Researcher: The target is an MmcQ/YjbR family DNA-binding protein from Bacillota: MERGEIFREIEKFGGAVYDHPFEEDAETAVLRHAHTRRWFGVWIRVPKRYFGEGEGGEFCLNVKCPPDLSAALRQNYAAVLPAWHMNKLHWVTLRLHGDLPDGEIAQLLRLSYDMTLPRRQPRPPFG

The starting design is a 78-residue minibinder: PPPFSSDAIEEEIESYENPEDAMEDYFDYIFIAYQLRNTGAGDEVDEELDAFEARLAQMPLAEAIIALARLAERLLAQ

Folding the sequences together gives this model.
């Protein structure tokens, strides 16, 4: 699944935008809810050494994912990994040219968007 | 205003309806910005960030803003 296909997919959500908030790298993109500014995805270059595959980098997609689904996906797909250098709570890293089908990538992207919609209720505080 | 000052962080957090969501996103921003500057950074930072996140969840907002500013300065001002 290519960069352009991802951006076309989020356009279908009706409330998604993307931006490039990092001065260090103009290519890294954050996928946000247009109204709330809340992140639901990150398009980012990951070193291939993280996958045990030598030199260079590969653009991947980080999305939010429920912990139980994340664990199941990581067991079933080599293309699903623990989030690379992100907050580990609910993020996973998806390789876009591996064993995870494009339809599943699109589904996970939509799930991340839906999980981050405002509920009009305050989040319960932790603890 | 200087990036990563507590004033700049407070502005970002106040642009959100939910300050806890803003703190989570700002934490993710620090992590990615650090990674982009320091390609090849090791697993030590991951463990530190895990512990930091747990502490943020227990802080009042004003303390969390200061802690985020200190983290950003430590990781991104180098």
């Amino acid at each position: 699944m290519e960069r352009g296909e991802i951006f076309r997919e989020i356009e279908k959500f009706g409330g998604a935008v993307y931006d490039h908030p990092f001065e260090e790298d103009a290519e890294t993109a954050v996928l946000r809810h247009a109204h709330t500014r809340r992140w639901f995805g990150v398009w980012i270059r990951v070193p291939k050494r993280y996958f045990g595959e030598g030199e260079g980098g590969e653009f991947c997609l980080n999305v939010k994912c429920p912990p139980d689904l994340s664990a199941a996906l990581r067991q079933n797909y080599a293309a699903v990994l623990p989030a690379w250098h992100m907050n580990k709570l609910h993020w996973v890293t998806l390789r876009l040219h591996g064993d995870l089908p494009d339809g599943e990538i699109a589904q996970l992207l939509r799930l991340s968007y839906d999980m981050t919609l405002p509920r009009r209720q305050p989040r319960p505080p932790f603890g | 205003p200087p990036p990563f000052s507590s004033d700049a962080i407070e502005e970002e957090i106040e642009s959100y309806e939910n300050p806890e969501d803003a703190m989570e996103d700002y934490f993710d921003y620090i992590f990615i910005a650090y990674q982009l500057r320091n390609t090849g950074a090791g697993d030590e930072v991951d463990e530190e960030l895990d512990a930091f996140e747990a502490r943020l969840a227990q802080m009042p907002l004003a303390e969390a803003i200061i802690a985020l500013a200190r983290l950003a300065e430590r990781l991104l001002a180098q």

How does it sit?

Modeller: Mostly through its second helix. Binder Asp21, Glu24 and Asp25 form salt bridges with target Arg38, while binder Tyr29 and Ile32 lie against target Phe22 and Trp39. The third helix reaches a target loop at Asn87. These structures and all the binding effects that follow, however plausible, are computed rather than measured.

Researcher: Taking that as the template, what does I32W do? Binder Ile32 touches target Phe22, Trp39, Val42 and Met86.

Modeller: It is predicted to be harmful. The binder shifts, and the tryptophan touches only target Asn87. Its double ring is probably too bulky for the hydrophobic patch that isoleucine fits.

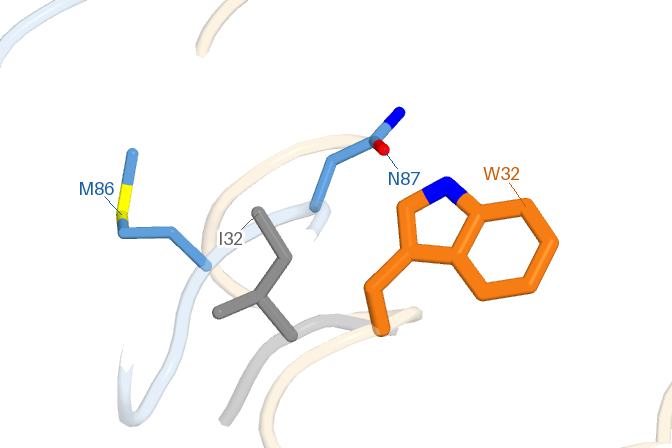
I32W near target Met86 and Asn87, with the template overlaid on the mutant's pose (old side chain gray, new orange, target residues blue). Here and below, any dashes link polar atoms that lie close in one sampled model; a bond that most other predictions lack is treated as absent in the text.

Researcher: And D28N? Binder Asp28, in the second helix, rests against target Trp39 and Met86.

Modeller: This mutant is predicted to bind more tightly and becomes the template. Asn28 keeps both contacts and adds hydrogen bonds to the backbone and side chain of target Asn87. A neutral amide may sit more comfortably than a charge beside those nonpolar neighbours.

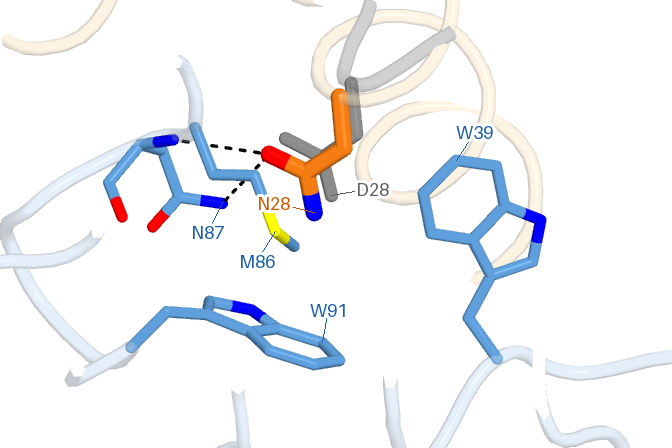
D28N with target Trp39, Met86, Asn87 and Trp91.

Researcher: Binder Asp25 pairs with target Arg38 and hydrogen-bonds to the backbone of target Trp39. What about D25L?

Modeller: It is expected to be a much weaker binder. No reliable pose emerges, so its contacts are unknown, but leucine can form neither polar interaction, which is the likely cause.

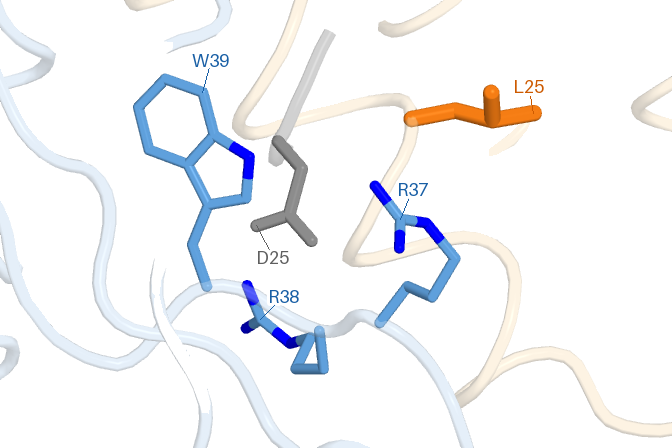
D25L overlaid on the template's pose, beside target Arg37, Arg38 and Trp39.

Researcher: In the third helix, binder Glu53 now touches target Asn87 and Phe126. How does E53Y fare?

Modeller: The replacement is predicted to be helpful and is carried forward. Tyr53 lies against target Asn87. Elsewhere, binder Glu24 gains a hydrogen bond to target His90, binder Asp46 gains one to the backbone of target His85, and binder Asp43 pairs with target Arg49. The ring may help seat this helix along the target's loop.

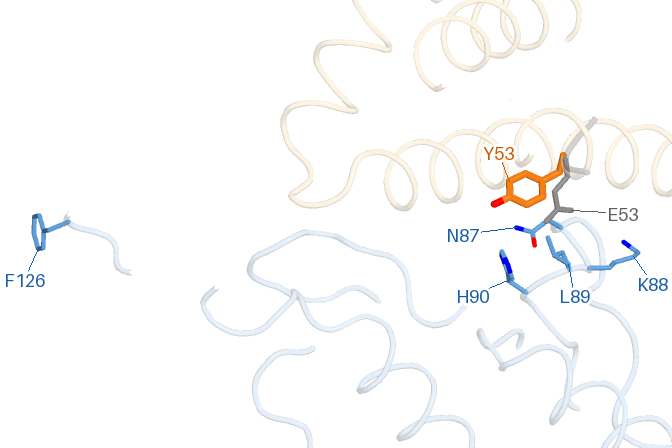
E53Y with target Asn87, Lys88, Leu89, His90 and Phe126.

Researcher: What about L36F? Binder Leu36, in the second helix, contacts target Phe22, Glu24 and Asp25.

Modeller: It is predicted to be harmless, with no gain, so the template stays. The ring also reaches target Thr28 and Ile44, but that extra contact brings no evident benefit.

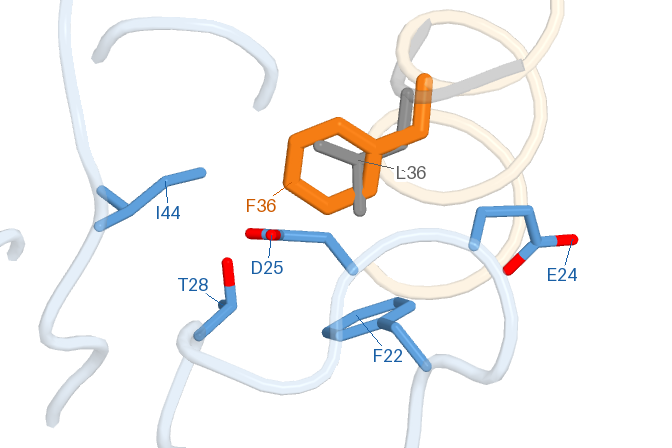
L36F among target Phe22, Glu24, Asp25, Thr28 and Ile44.

Researcher: Binder Phe31, on the same helix, leans on target His85 and Met86. What happens with F31H?

Modeller: The mutant is predicted to bind more weakly. Histidine keeps both contacts and even hydrogen-bonds to the backbone of target His85. Presumably that does not repay the loss of a larger, more hydrophobic ring.

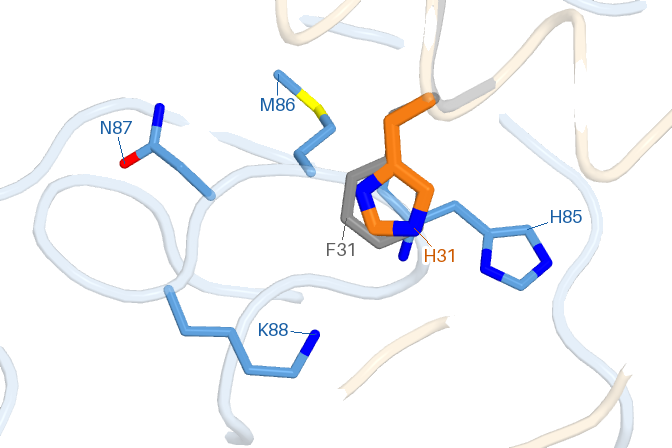
F31H beside target His85, Met86, Asn87 and Lys88.

Researcher: And Y53F, removing the hydroxyl from the binder tyrosine that touches target Asn87?

Modeller: Predicted binding is about the same, and tyrosine stays. Phenylalanine contacts target Asn87, Leu89 and His90, suggesting that the ring matters more than the hydroxyl.

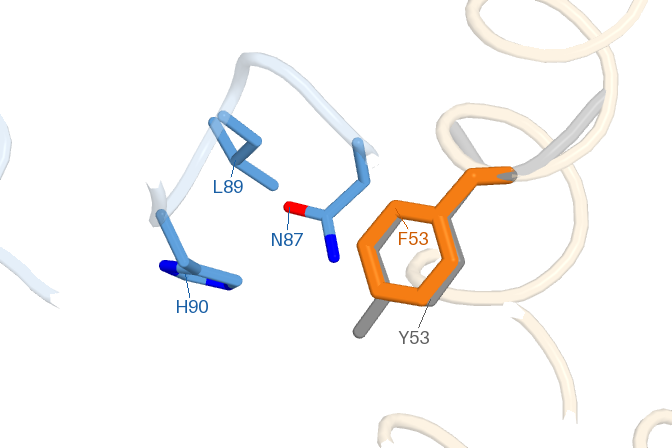
Y53F with target Asn87, Leu89 and His90.

Researcher: What about F31M with D50Y? Binder Phe31 touches target His85 and Met86, while binder Asp50, in the third helix, contacts target Lys88 and hydrogen-bonds to its backbone.

Modeller: Together they are predicted to be very harmful. Met31 retains only target His85, and Tyr50 bonds instead to the backbone of target Met86 and Asn87. Binder Glu24 and Asn28 both lose hydrogen bonds. The fit along this loop seems disturbed, though neither replacement can be blamed alone.

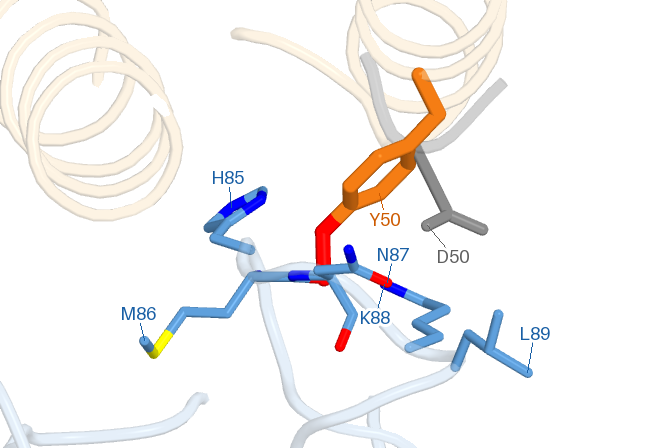
D50Y beside the target loop from His85 to Leu89.

Researcher: Binder Glu48, also in the third helix, has no lasting target contact. What does E48Q do?

Modeller: It is predicted to be harmless but is not kept. Glutamine finds no steady partner either, so the charge here probably matters little.

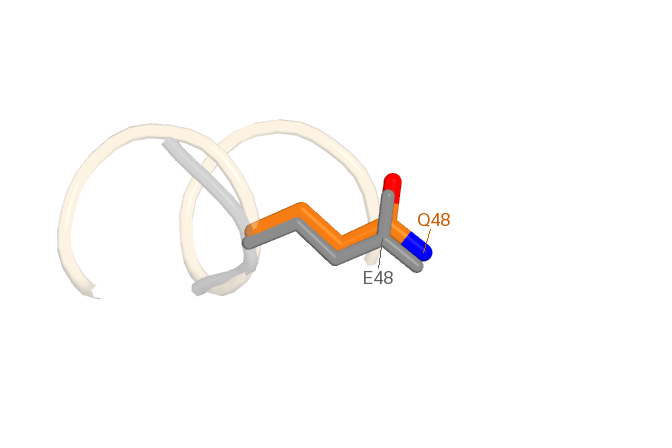
E48Q, with no target residue close enough to draw.

Researcher: What about going back with N28D? Binder Asn28 touches target Trp39 and Met86 and hydrogen-bonds to target Asn87.

Modeller: That is expected to be a weaker binder. Aspartate keeps those interactions and adds a bond to target Trp91, so local contacts don't explain it. Partly burying a charge may be costly, and binder Asp43 and Asp46 lose their bonds to target Arg49 and the His85 backbone, respectively.

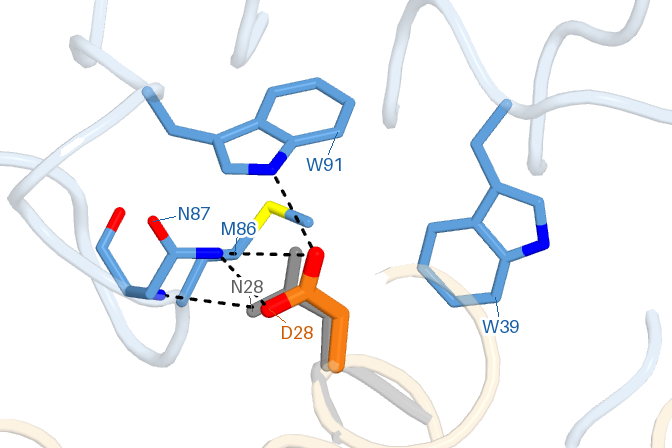
N28D with target Trp39, Met86, Asn87 and Trp91.

Researcher: Suppose N28D comes with D50E, changing the binder residues bonded to target Asn87 and Lys88?

Modeller: This mutant is predicted to bind far more weakly. Glu50 still bonds to the backbone of target Lys88, but Asp28 no longer bonds to target Asn87, and binder Glu24 loses its bonds to target Asn87, His90 and Trp91. Since N28D alone costs less, the longer glutamate probably adds to the damage.

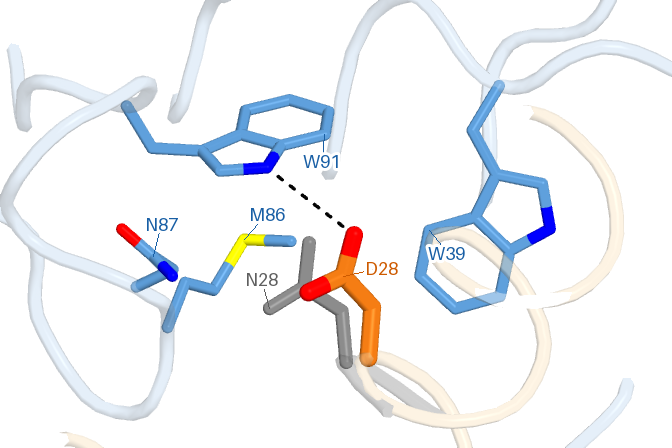
N28D in the double mutant, with target Trp39, Met86, Asn87 and Trp91.

Researcher: Binder Arg37, in the second helix, forms a salt bridge with target Glu24. How about R37P?

Modeller: The replacement is predicted to be harmful. Proline makes no lasting contact, and binder Leu36 also loses touch with target Glu24. The missing charge pair is a likely cause, and proline may distort the helix too.

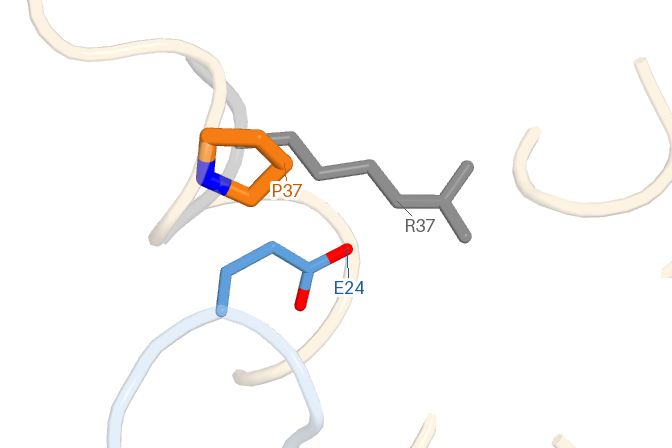
R37P near target Glu24.

Researcher: What does D25I do, where the binder's aspartate bonds to target Arg38 and the Trp39 backbone?

Modeller: It is predicted to be very harmful. Isoleucine touches both residues but bonds to neither, and binder Glu24 also loses its salt bridge to target Arg38. As with leucine, nonpolar bulk seems a poor substitute for the carboxylate.

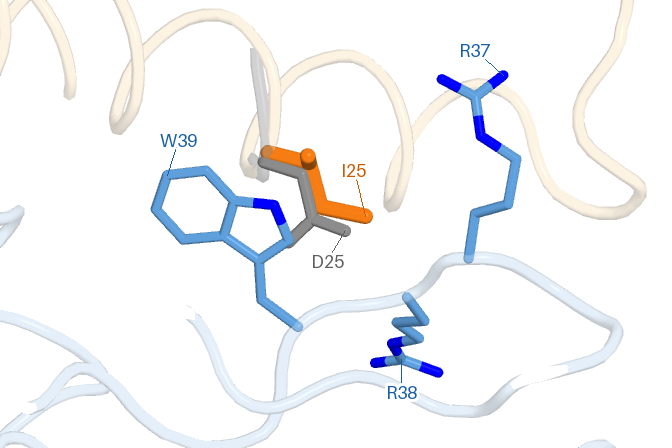
D25I beside target Arg37, Arg38 and Trp39.

Researcher: And A33L with R37K? Binder Ala33 touches target Phe22, and binder Arg37, a helical turn along, pairs with target Glu24.

Modeller: This mutant is expected to be a stronger binder and becomes the template. Leu33 contacts target Phe22, Lys37 preserves the salt bridge, and binder Asp46 now rests against target His85. Leucine may cover the aromatic ring better, but the two replacements' contributions cannot be separated.

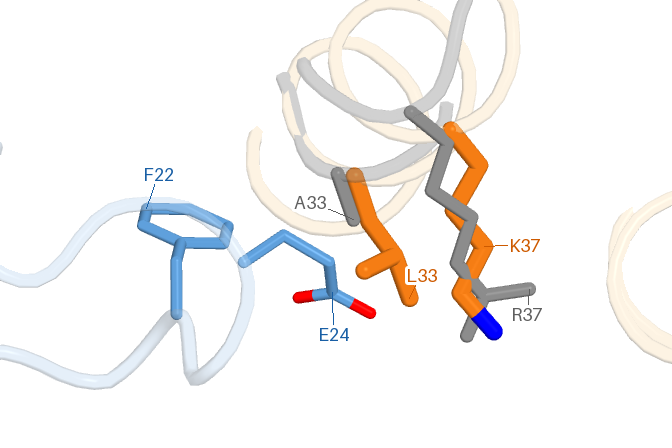
A33L and R37K with target Phe22 and Glu24.

Researcher: Binder Leu36 still touches target Phe22, Glu24 and Asp25. What does L36F do on this template?

Modeller: Here the mutant is predicted to bind more weakly. The ring again adds target Thr28 and Ile44, while binder Asp46 loses its packing against target His85. The contacts don't clearly explain the different outcome, though crowding beside binder Leu33 is possible.

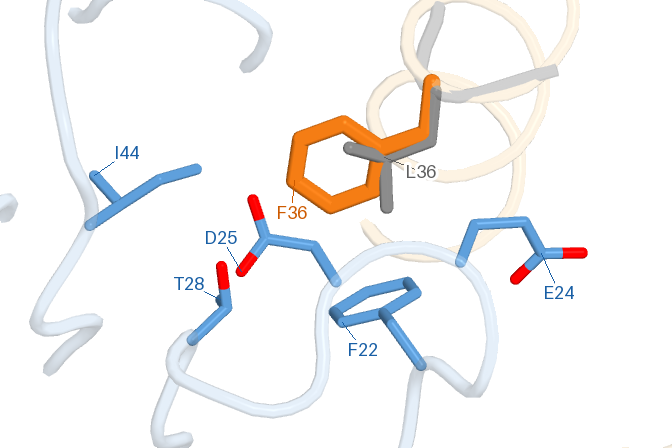
L36F with target Phe22, Glu24, Asp25, Thr28 and Ile44.

Researcher: Binder Tyr53 now lies against target Asn87 and Leu89. What about Y53L?

Modeller: A much weaker binder is expected. Leucine keeps both contacts and adds target Phe126, and binder Asp21 and Glu24 pair with target Arg123. However, the bonds to target His90, His85 and Arg49 that arrived with tyrosine disappear. A flat ring may position the helices in a way that leucine cannot.

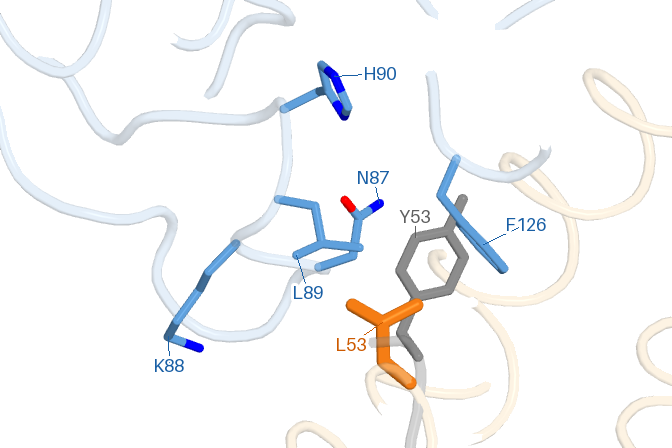
Y53L with target Asn87, Lys88, Leu89, His90 and Phe126.

Researcher: What about E24Q with L56E? Binder Glu24 forms salt bridges with target Arg38 and Lys64 and hydrogen-bonds to target Asn87, His90 and Trp91. Binder Leu56, in the third helix, has no steady target partner.

Modeller: The pair is predicted to be very harmful. Gln24 only grazes those partners, Glu56 finds none, and binder Asn28 loses a bond to target Asn87. Removing the charge from that network is the likelier cause, but L56E could also unsettle the binder's fold.

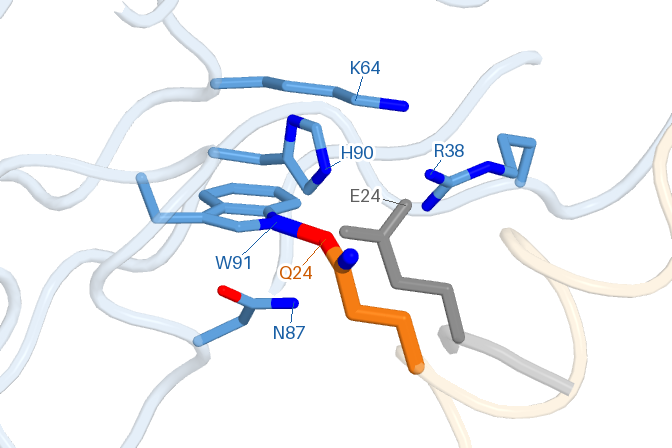
E24Q among target Arg38, Lys64, Asn87, His90 and Trp91.

Researcher: Which design comes out best overall?

Modeller: The one carrying D28N, E53Y, A33L and R37K. Its interface is confidently modelled, and it is predicted to bind far more tightly than the starting design.

Its sequence is: PPPFSSDAIEEEIESYENPEDAMEDYFNYIFILYQLKNTGAGDEVDEELDAFYARLAQMPLAEAIIALARLAERLLAQ

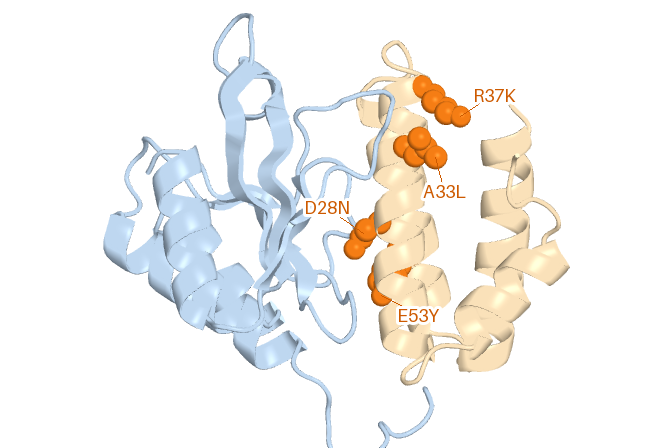
The final complex, with the target pale blue, the binder pale orange and side chains that differ from the start as orange spheres.

Researcher: So what does this target want from a binder?

Modeller: The predictions favor acidic side chains at binder positions 24 and 25, facing target Arg38, with Glu24 also reaching target Lys64. Beside them, they prefer neutral asparagine to aspartate at 28.

They also favor a fitted hydrophobic face, with binder Phe31 against target His85 and Met86, and binder Ile32 against target Phe22 and Trp39. Binder Leu33 and Lys37 are favored as a pair, keeping a positive charge opposite target Glu24. On the binder's third helix, they favor tyrosine or phenylalanine at 53, and probably aspartate at 50, though that position changes only in double mutants.

They argue against nonpolar residues at 25, histidine at 31, tryptophan at 32, proline at 37 and leucine at 53. Phenylalanine at 36 touches more of the target than leucine does, yet is predicted to be harmless at best.